# Editing a minibinder against a core-binding domain

A lone tyrosine sits in a loop at the edge of a mostly helical site on the target, a core-binding (CB) domain-containing protein from Actinomycetes.

Target sequence: MLTDDEIELLVDATAAERGHLLWAAACRRYDLIGDFAEEVVRERFLLLTPTLTYEDFDRFVRGKVLWHTELAEVKESTLRKLRSNVFRMLCEAGLFADRGCLSRAVLSRRVAAALSKSSPSDLRFFPTNVDATGRPER

Starting binder, 82 residues: SSILKKLFSSFNFLFLFFGKELFEDFMLKIKNKKDSLYEKLKEEMKDDPELLKSFEKQIEALSKKKPINSKDFEKFIEKIKN

A model of the two together, with the target as the first chain:
């Protein structure tokens, strides 16, 4: 969810800043979405394969079922709705274009600072090269 | 344009699964902090009594540890966008 500092940022946030903060909040709230952001969205961006498709999400969920069997009980219609909403959220956050490509997250200094306060850093949810370690967590 | 529009314009796309929960968390934090933001938002709504009443109704539900009514949320967000 949103931190107190992030709520204060929303008061005068740009559209881009709002989208980034709300995407981070969704990733924190739902472990499946956070894992998708870090393991698929950010990973594909870092590997210079900027396309992202519904099949990428479906393959990710199938992989998660192997370790989280409760996911096998979720109805296909529920997963399709979640998938649609995740991609809509990426679009609204400026991280995904309708033509199927990831867009690099250009995080403002204050948003990047707010997202970096967590451990591990919530920058892990974004298609960006930024951090002091230069990589996703080792 | 207004603080209301800036703060709430993104929530309607997330409504089905996430927007209402994020909105509820946001509203509760504003109310519990009792800071100048809560009063500033109320001041922005003073010329639209229906909107202000909807805002306060949703805060009241959360104060009683009840979820916000989905129809009330939709109407509030739609009115902010217009």
């Amino acid at each position: 969810m949103l931190t107190d500092d992030e709520i204060e940022l929303l008061v005068d946030a740009t559209a881009a800043e709002r989208g980034h903060l709300l995407w981070a909040a969704a990733c924190r709230r739902y472990d499946l979405i956070g894992d998708f952001a870090e393991e698929v969205v950010r990973e594909r961006f870092l590997l210079l394969t900027p396309t992202l498709t519904y099949e990428d999400f479906d393959r990710f969920v199938r992989g998660k079922v192997l370790w989280h069997t409760e996911l096998a009980e979720v109805k296909e219609s529920t997963l399709r709705k979640l998938r649609s909403n995740v991609f809509r959220m990426l679009c609204e956050a400026g991280l995904f274009a309708d033509r199927g490509c990831l867009s690099r997250a250009v995080l403002s200094r204050r948003v990047a600072a707010a997202l970096s306060k967590s451990s591990p850093s919530d920058l892990r949810f974004f298609p960006t090269n930024v951090d002091a370690t230069g990589r996703p967590e080792r | 344009s207004s603080i209301l529009k800036k703060l709430f314009s993104s929530f309607n796309f997330l409504f089905l699964f996430f927007g209402k929960e994020l909105f509820e968390d946001f509203m509760l934090k504003i109310k519990n902090k009792k800071d100048s933001l809560y009063e500033k938002l109320k001041e922005e709504m003073k010329d639209d009594p229906e909107l202000l009443k909807s805002f306060e109704k949703q805060i009241e539900a959360l104060s009683k540890k009840k979820p916000i009514n989905s129809k009330d949320f939709e109407k509030f967000i739609e009115k902010i966008k217009n």

Every structure and outcome here is a computed prediction, not an assay result. Each round edits the binder's baseline, the best design so far.

## Round 1: p.Lys6Gln

Q: Lys6, in helix 1, has no assignable contacts because the starting binder has no reliable pose. What is the net effect of p.Lys6Gln on binding?

A: None is predicted, and the baseline stays. Removing this charge leaves the pose just as uncertain.

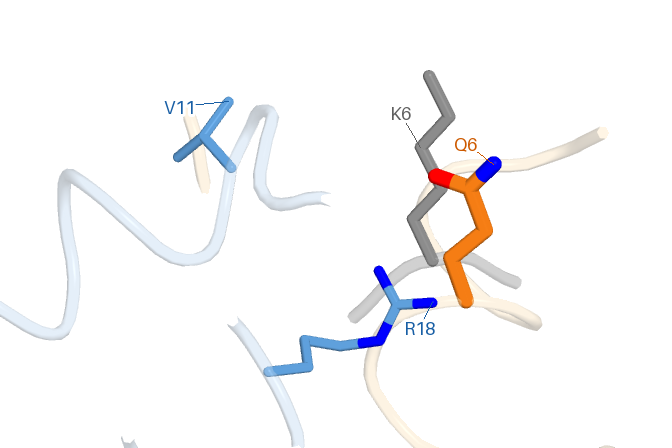
p.Lys6Gln with target Val11 and Arg18, showing the old side chain in gray, the new in orange and target residues in blue. Dashes in these pictures mark polar contacts in a single prediction; the text follows the consensus of the predictions, so the two can differ.

## Round 2: p.Phe17Arg, p.Leu22Met, p.Lys33Asn, p.Lys34Leu

Q: These edits span helix 1 (17), helix 2 (22, 33) and the following loop (34), all still without defined contacts. Should we expect improvement?

A: Yes, improvement is expected, and all four enter the baseline. A pose emerges: Met22 rests on target Ala25 and Ala26, Asn33 hydrogen-bonds to target Asp4, and Leu34 lies against target Asp4, Ile7 and Glu8. Arg17 has no consistent partner. The new packing plausibly anchors the binder, though no single edit can be credited.

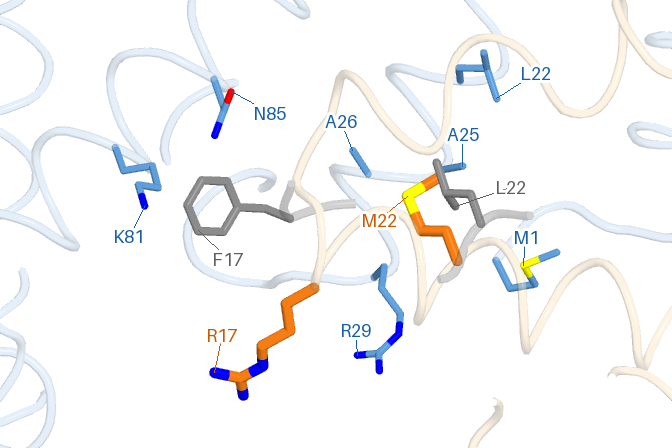
p.Leu22Met and p.Phe17Arg with target residues including Ala25, Ala26 and Asn85.

## Round 3: p.Leu7Gly, p.Asp25Pro, p.Phe26Trp, p.Lys29Glu

Q: Leu7 in helix 1 touches target Leu10. In helix 2, Phe26 contacts target Met1, Ile7 and Leu10, while Asp25 and Lys29 form salt bridges with target Arg29 and Asp4, respectively. With these edits, which way would binding move?

A: Sharply downward, most likely, so the baseline holds. No reliable pose remains. Glycine and proline may destabilize the helices, and Glu29 would face a like charge.

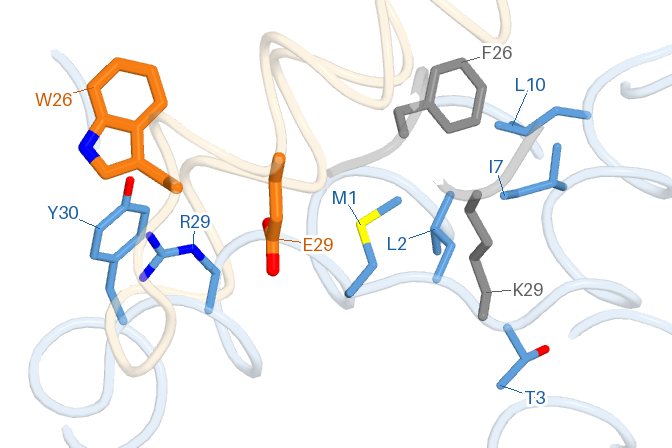
p.Phe26Trp and p.Lys29Glu laid onto the earlier pose, with target residues including Met1, Ile7 and Leu10.

## Round 4: p.Phe11Lys, p.Phe15Pro, p.Glu21Arg, p.Lys29Glu

Q: In helix 1, Phe11 grazes target Leu22 and Phe15 meets target Asn85. In helix 2, Glu21 pairs with target Arg29 and hydrogen-bonds to target Tyr30, while Lys29 pairs with target Asp4. Assuming these edits, is binding predicted to drop?

A: Yes, a drop is predicted, and they are discarded. The pose becomes uncertain, perhaps because both salt bridges turn repulsive and proline disrupts helix 1.

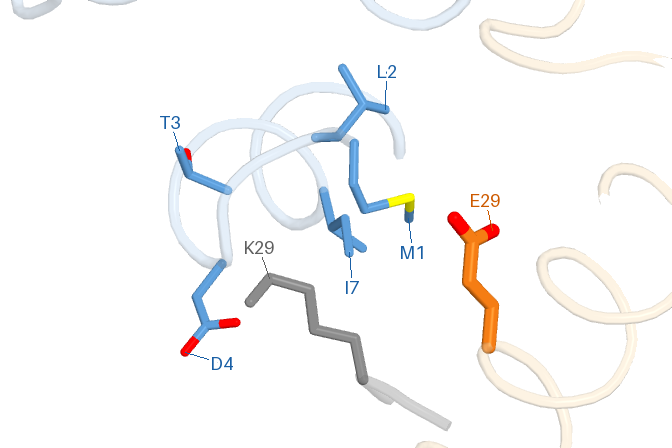
p.Lys29Glu laid onto the earlier pose, with target Met1, Leu2, Thr3, Asp4 and Ile7.

## Round 5: p.Lys6Arg, p.Phe18Arg

Q: Lys6 brushes target Leu10, Val11 and Arg18. Phe18, also in helix 1, nestles against target Tyr30, Ile33 and Met89. What is the net effect of two arginines?

A: No net effect is predicted, and neither is kept. Arg6 hydrogen-bonds to the target's Val11 backbone. Binder Arg18 retains only target Tyr30, with a backbone hydrogen bond, and Asn33 releases target Asp4. Gains and losses may cancel.

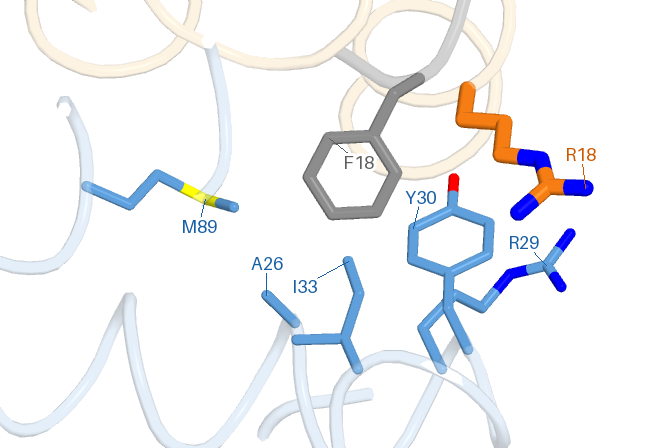
p.Phe18Arg with target residues including Tyr30, Ile33 and Met89.

## Round 6: p.Leu14Met, p.Leu34Arg

Q: Leu14 in helix 1 skims target Asn85 and Arg88, and the loop's Leu34 covers target Asp4, Ile7 and Glu8. Should we expect these edits to help?

A: No meaningful change is expected, so the baseline stands. Met14 reaches target Leu22 and Met89. Arg34 forms a salt bridge with target Glu8 but leaves target Asp4 and Ile7, and Asn33 loses its hydrogen bond. This looks like an even trade.

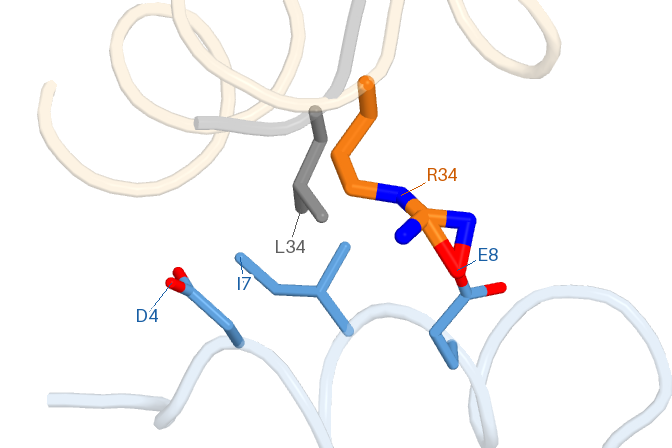
p.Leu34Arg with target Asp4, Ile7 and Glu8.

## Round 7: p.Phe18Arg, p.Leu34Lys

Q: Phe18 occupies the target's Tyr30, Ile33 and Met89 patch, while Leu34 sits by target Asp4, Ile7 and Glu8. If both become positively charged, where would binding go?

A: Far downward, most likely, and the edits are dropped. The binder has no dependable pose. Each position tolerated arginine in another pairing, so weakening both hydrophobic contacts at once may be the problem.

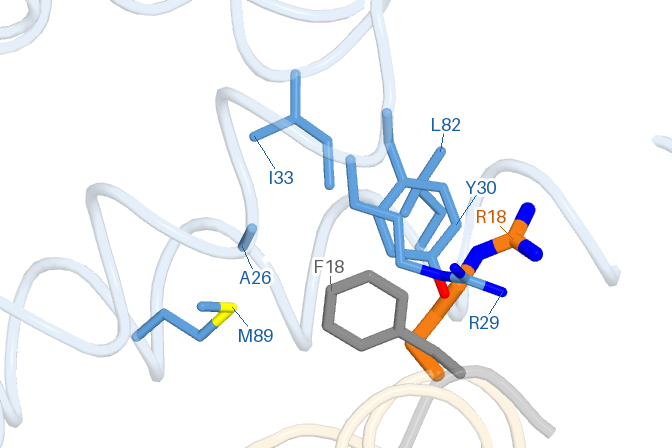
p.Phe18Arg with target residues including Tyr30, Ile33, Leu82 and Met89.

## Round 8: p.Phe13Arg, p.Lys81Asn

Q: Phe13 in helix 1 lightly touches target Asn85, Arg88 and Glu92, and Lys81 in helix 5 has no regular partner. Is binding predicted to drop with these edits?

A: No, it is predicted to rise, and both join the baseline. Neither new residue makes a lasting contact here, so contacts do not explain the gain.

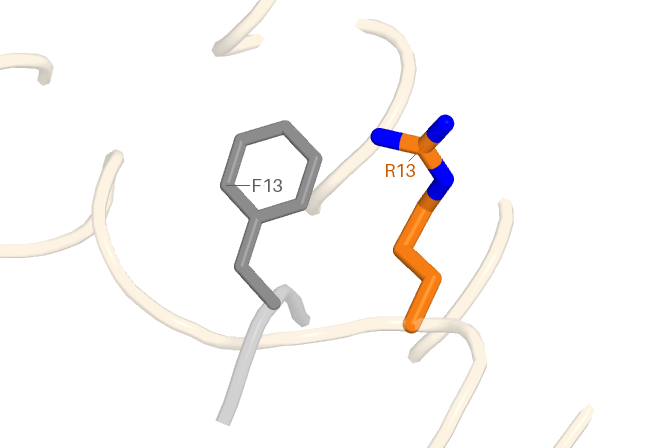
p.Phe13Arg, with the old binder laid onto the new pose and no target residue close enough to draw.

## Round 9: p.Met27Phe, p.Asn33Lys

Q: In helix 2, Met27 has no stable target contact, while Asn33 hydrogen-bonds to target Asp4. What is the net effect of replacing both?

A: A net loss in binding is predicted, and the baseline remains. The pose is no longer reliable. Lysine might seem suited to aspartate, but the shorter asparagine may fit better. Phe27 could equally be responsible.

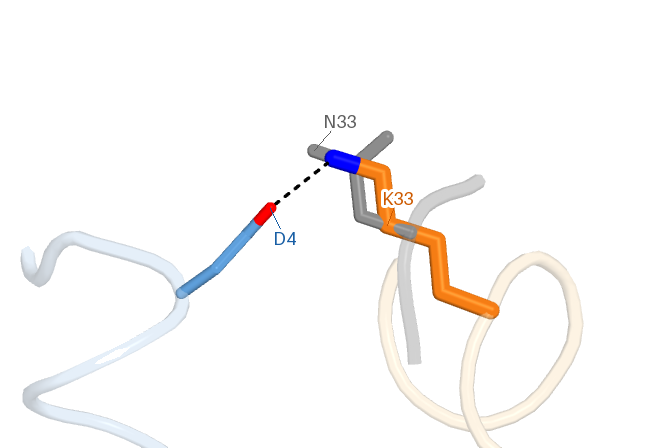
p.Asn33Lys with target Asp4.

## Round 10: p.Arg17Lys, p.Met27Leu, p.Lys29Glu, p.Leu34Lys

Q: Arg17 and Met27 lack steady partners. Lys29 and Leu34 both touch target Asp4 and Ile7, with Lys29 supplying a salt bridge. Should we expect these edits to improve the binder?

A: No, expect a steep decline, and none is retained. The pose is lost, plausibly because Glu29 repels target Asp4 while Lys34 removes hydrophobic packing nearby.

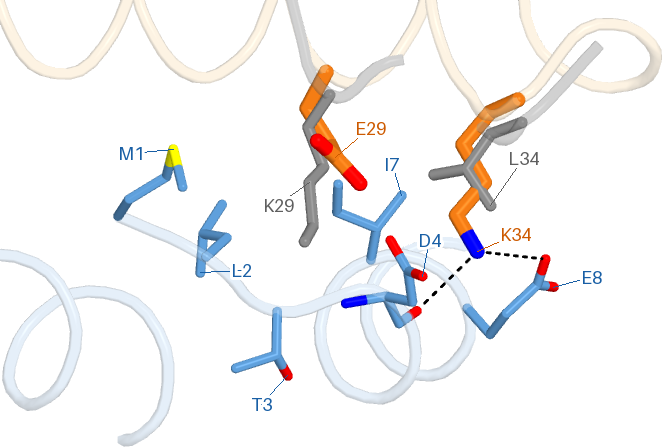
p.Lys29Glu and p.Leu34Lys with target residues including Asp4, Ile7 and Glu8.

## Round 11: p.Ser2Lys, p.Lys29Asn

Q: Ser2, in the opening loop, holds no target residue. Lys29 lies along target Thr3 and Ile7 and pairs with target Asp4. Which way would these edits move binding?

A: Downward, most likely, leaving the baseline unchanged. Lys2 finds no partner. Asn29 hydrogen-bonds to target Asp4 and the target's Leu2 backbone and still touches target Ile7. These neutral bonds may not make up for the charge pair, although Lys2 could contribute.

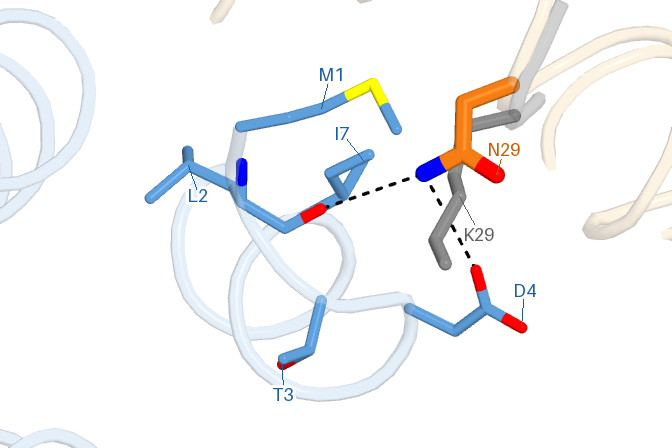
p.Lys29Asn with target Met1, Leu2, Thr3, Asp4 and Ile7.

## Round 12: p.Lys6Arg, p.Phe26Tyr

Q: Lys6 makes glancing contact with target Leu10, Val11 and Arg18, and Phe26 now rests on target Leu2. Assuming these edits, is binding predicted to drop?

A: No, a rise is predicted, and both are carried forward. Arg6 hydrogen-bonds to the target's Val11 backbone. Tyr26 contacts target Met1, Leu2 and Ile7 and hydrogen-bonds to that leucine's backbone. Binder Phe11 and Ile30 also reach target Ile7. The added bonds and packing probably help together.

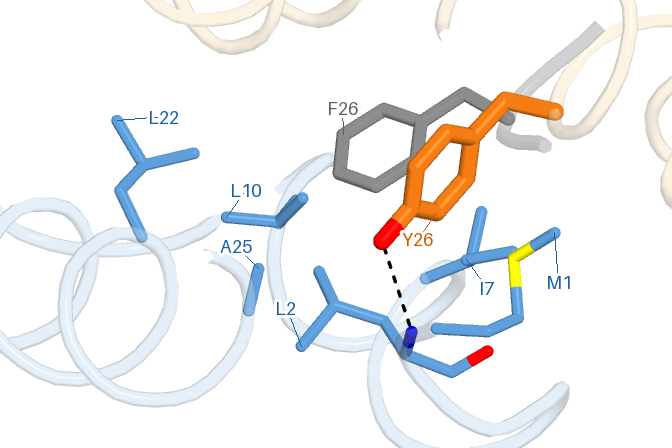
p.Phe26Tyr with target residues including Met1, Leu2 and Ile7.

## Round 13: p.Arg17Asn, p.Asp25Val

Q: Arg17 now lies against target Asn85, Arg88 and Met89 and forms a salt bridge with target Glu92. Asp25 touches target Met1. What is the net effect of these edits?

A: A net loss is predicted, so both are set aside. Val25 keeps its contact with target Met1, but Asn17 engages nothing. Arginine's reach and charge may outweigh the cost of sitting near target Arg88.

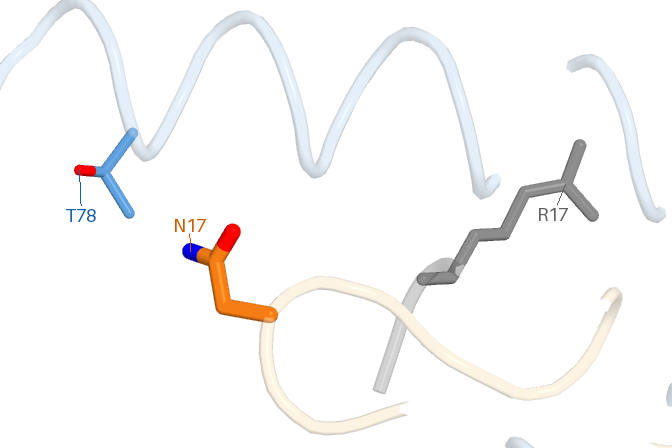
p.Arg17Asn with target Thr78, the old binder laid onto the new pose.

## Round 14: p.Arg17His, p.Phe18Ile

Q: Arg17 pairs with target Glu92, and neighbouring Phe18 contacts target Ala26, Tyr30, Ile33 and Met89. Should we expect improvement from these edits?

A: No, a large decline is expected, and the baseline stays. His17 has no steady partner, and Ile18 keeps only target Tyr30. Shortening both side chains appears to loosen the grip of helix 1.

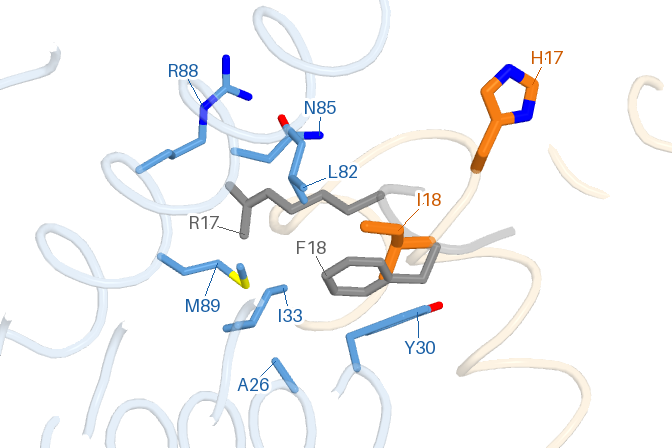
p.Phe18Ile and p.Arg17His with target residues including Tyr30, Ile33, Arg88 and Met89.

## Round 15: p.Phe18Ala

Q: Phe18 spans target Ala26, Tyr30, Ile33 and Met89. If it alone becomes alanine, which way would binding move?

A: Downward, most likely, so Phe18 stays. Ala18 makes no lasting contact, the pose shifts, and binder Ser10 leaves target Arg18. This single edit isolates position 18 and suggests that the patch needs a large side chain.

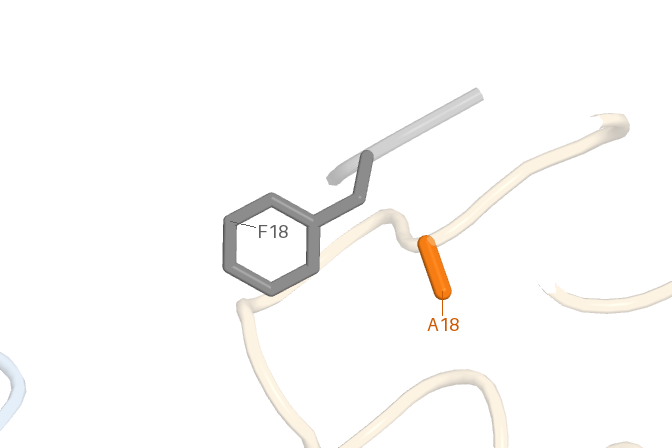
p.Phe18Ala, with the old binder laid onto the new pose and no target residue close enough to draw.

## Round 16: p.Asn12Glu

Q: Asn12, in helix 1, has no consistent target contact. Assuming p.Asn12Glu, is binding predicted to drop?

A: No, it is predicted to rise, and Glu12 enters the baseline. It also lacks a partner, while Phe11 leaves target Ile7 and Leu10, and Arg13 nears the like-charged target Arg18. Contacts offer no explanation, though glutamate may stabilize the helix better than asparagine.

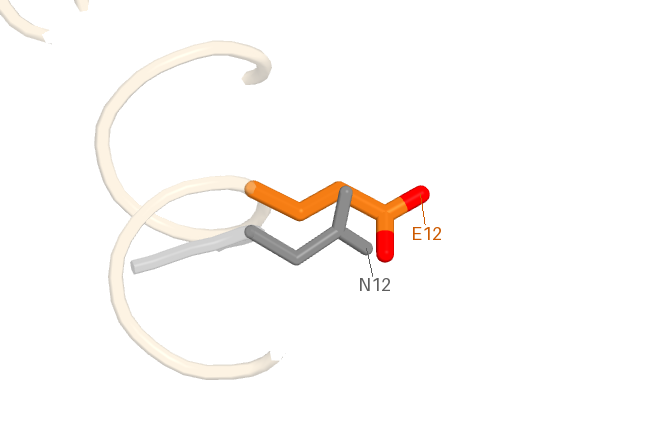
p.Asn12Glu, with no target residue close enough to draw.

## Round 17: p.Lys20Pro, p.Tyr26Asn

Q: Lys20, early in helix 2, has no regular partner. Tyr26 contacts target Met1, Leu2 and Ile7 and hydrogen-bonds to the target's Leu2 backbone. What is the net effect of these edits?

A: A net gain is predicted, and both are kept. Pro20 makes no steady contact, and Asn26 touches only target Ile7. Lys29 takes over the backbone hydrogen bond but loses its salt bridge, while Glu21 and Met22 reach target Met1. The smaller residue may allow repacking, or proline may steady the helix's start.

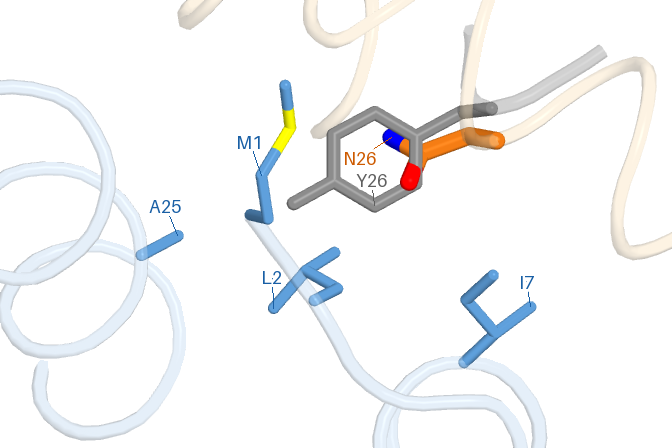
p.Tyr26Asn with target Met1, Leu2, Ile7 and Ala25.

## The resulting binder

The round 17 design is the best overall, with a confidently modelled interface and predicted binding far better than the start's. It carries the edits of rounds 2, 8, 12, 16 and 17, with Asn26 superseding Tyr26.

Final sequence: SSILKRLFSSFERLFLRFGPEMFEDNMLKIKNNLDSLYEKLKEEMKDDPELLKSFEKQIEALSKKKPINSKDFEKFIEKINN

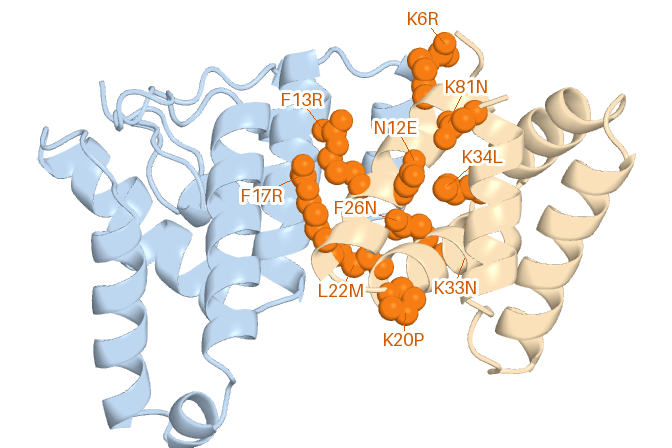
The final complex, with the target in pale blue, the binder in pale orange and side chains that differ from the start as orange spheres.

## What this target wants

On binder helix 1, the predictions favor a large hydrophobic ring at position 18, against target Ala26, Tyr30, Ile33 and Met89. They favor arginine at 17 and 13, both of which finally pair with target Glu92, and at 6, beside the target's Val11 backbone. Leu7 and Leu14 cover target Leu10 and Leu22, respectively.

On helix 2 and its loop, they favor an acidic Glu21 opposite target Arg29, a flexible hydrophobic Met22 over target Ala25, and Lys29 by target Leu2 and Ile7. A short polar Asn33 suits target Asp4, and Leu34 supplies packing on target Ile7. Position 26 need not be aromatic.

The predictions disfavor shrinking position 18. Mostly on the evidence of combined edits, they also disfavor shortening Arg17, removing or reversing the charge at 29, lysine at 33 or 34, and proline at 15 or 25.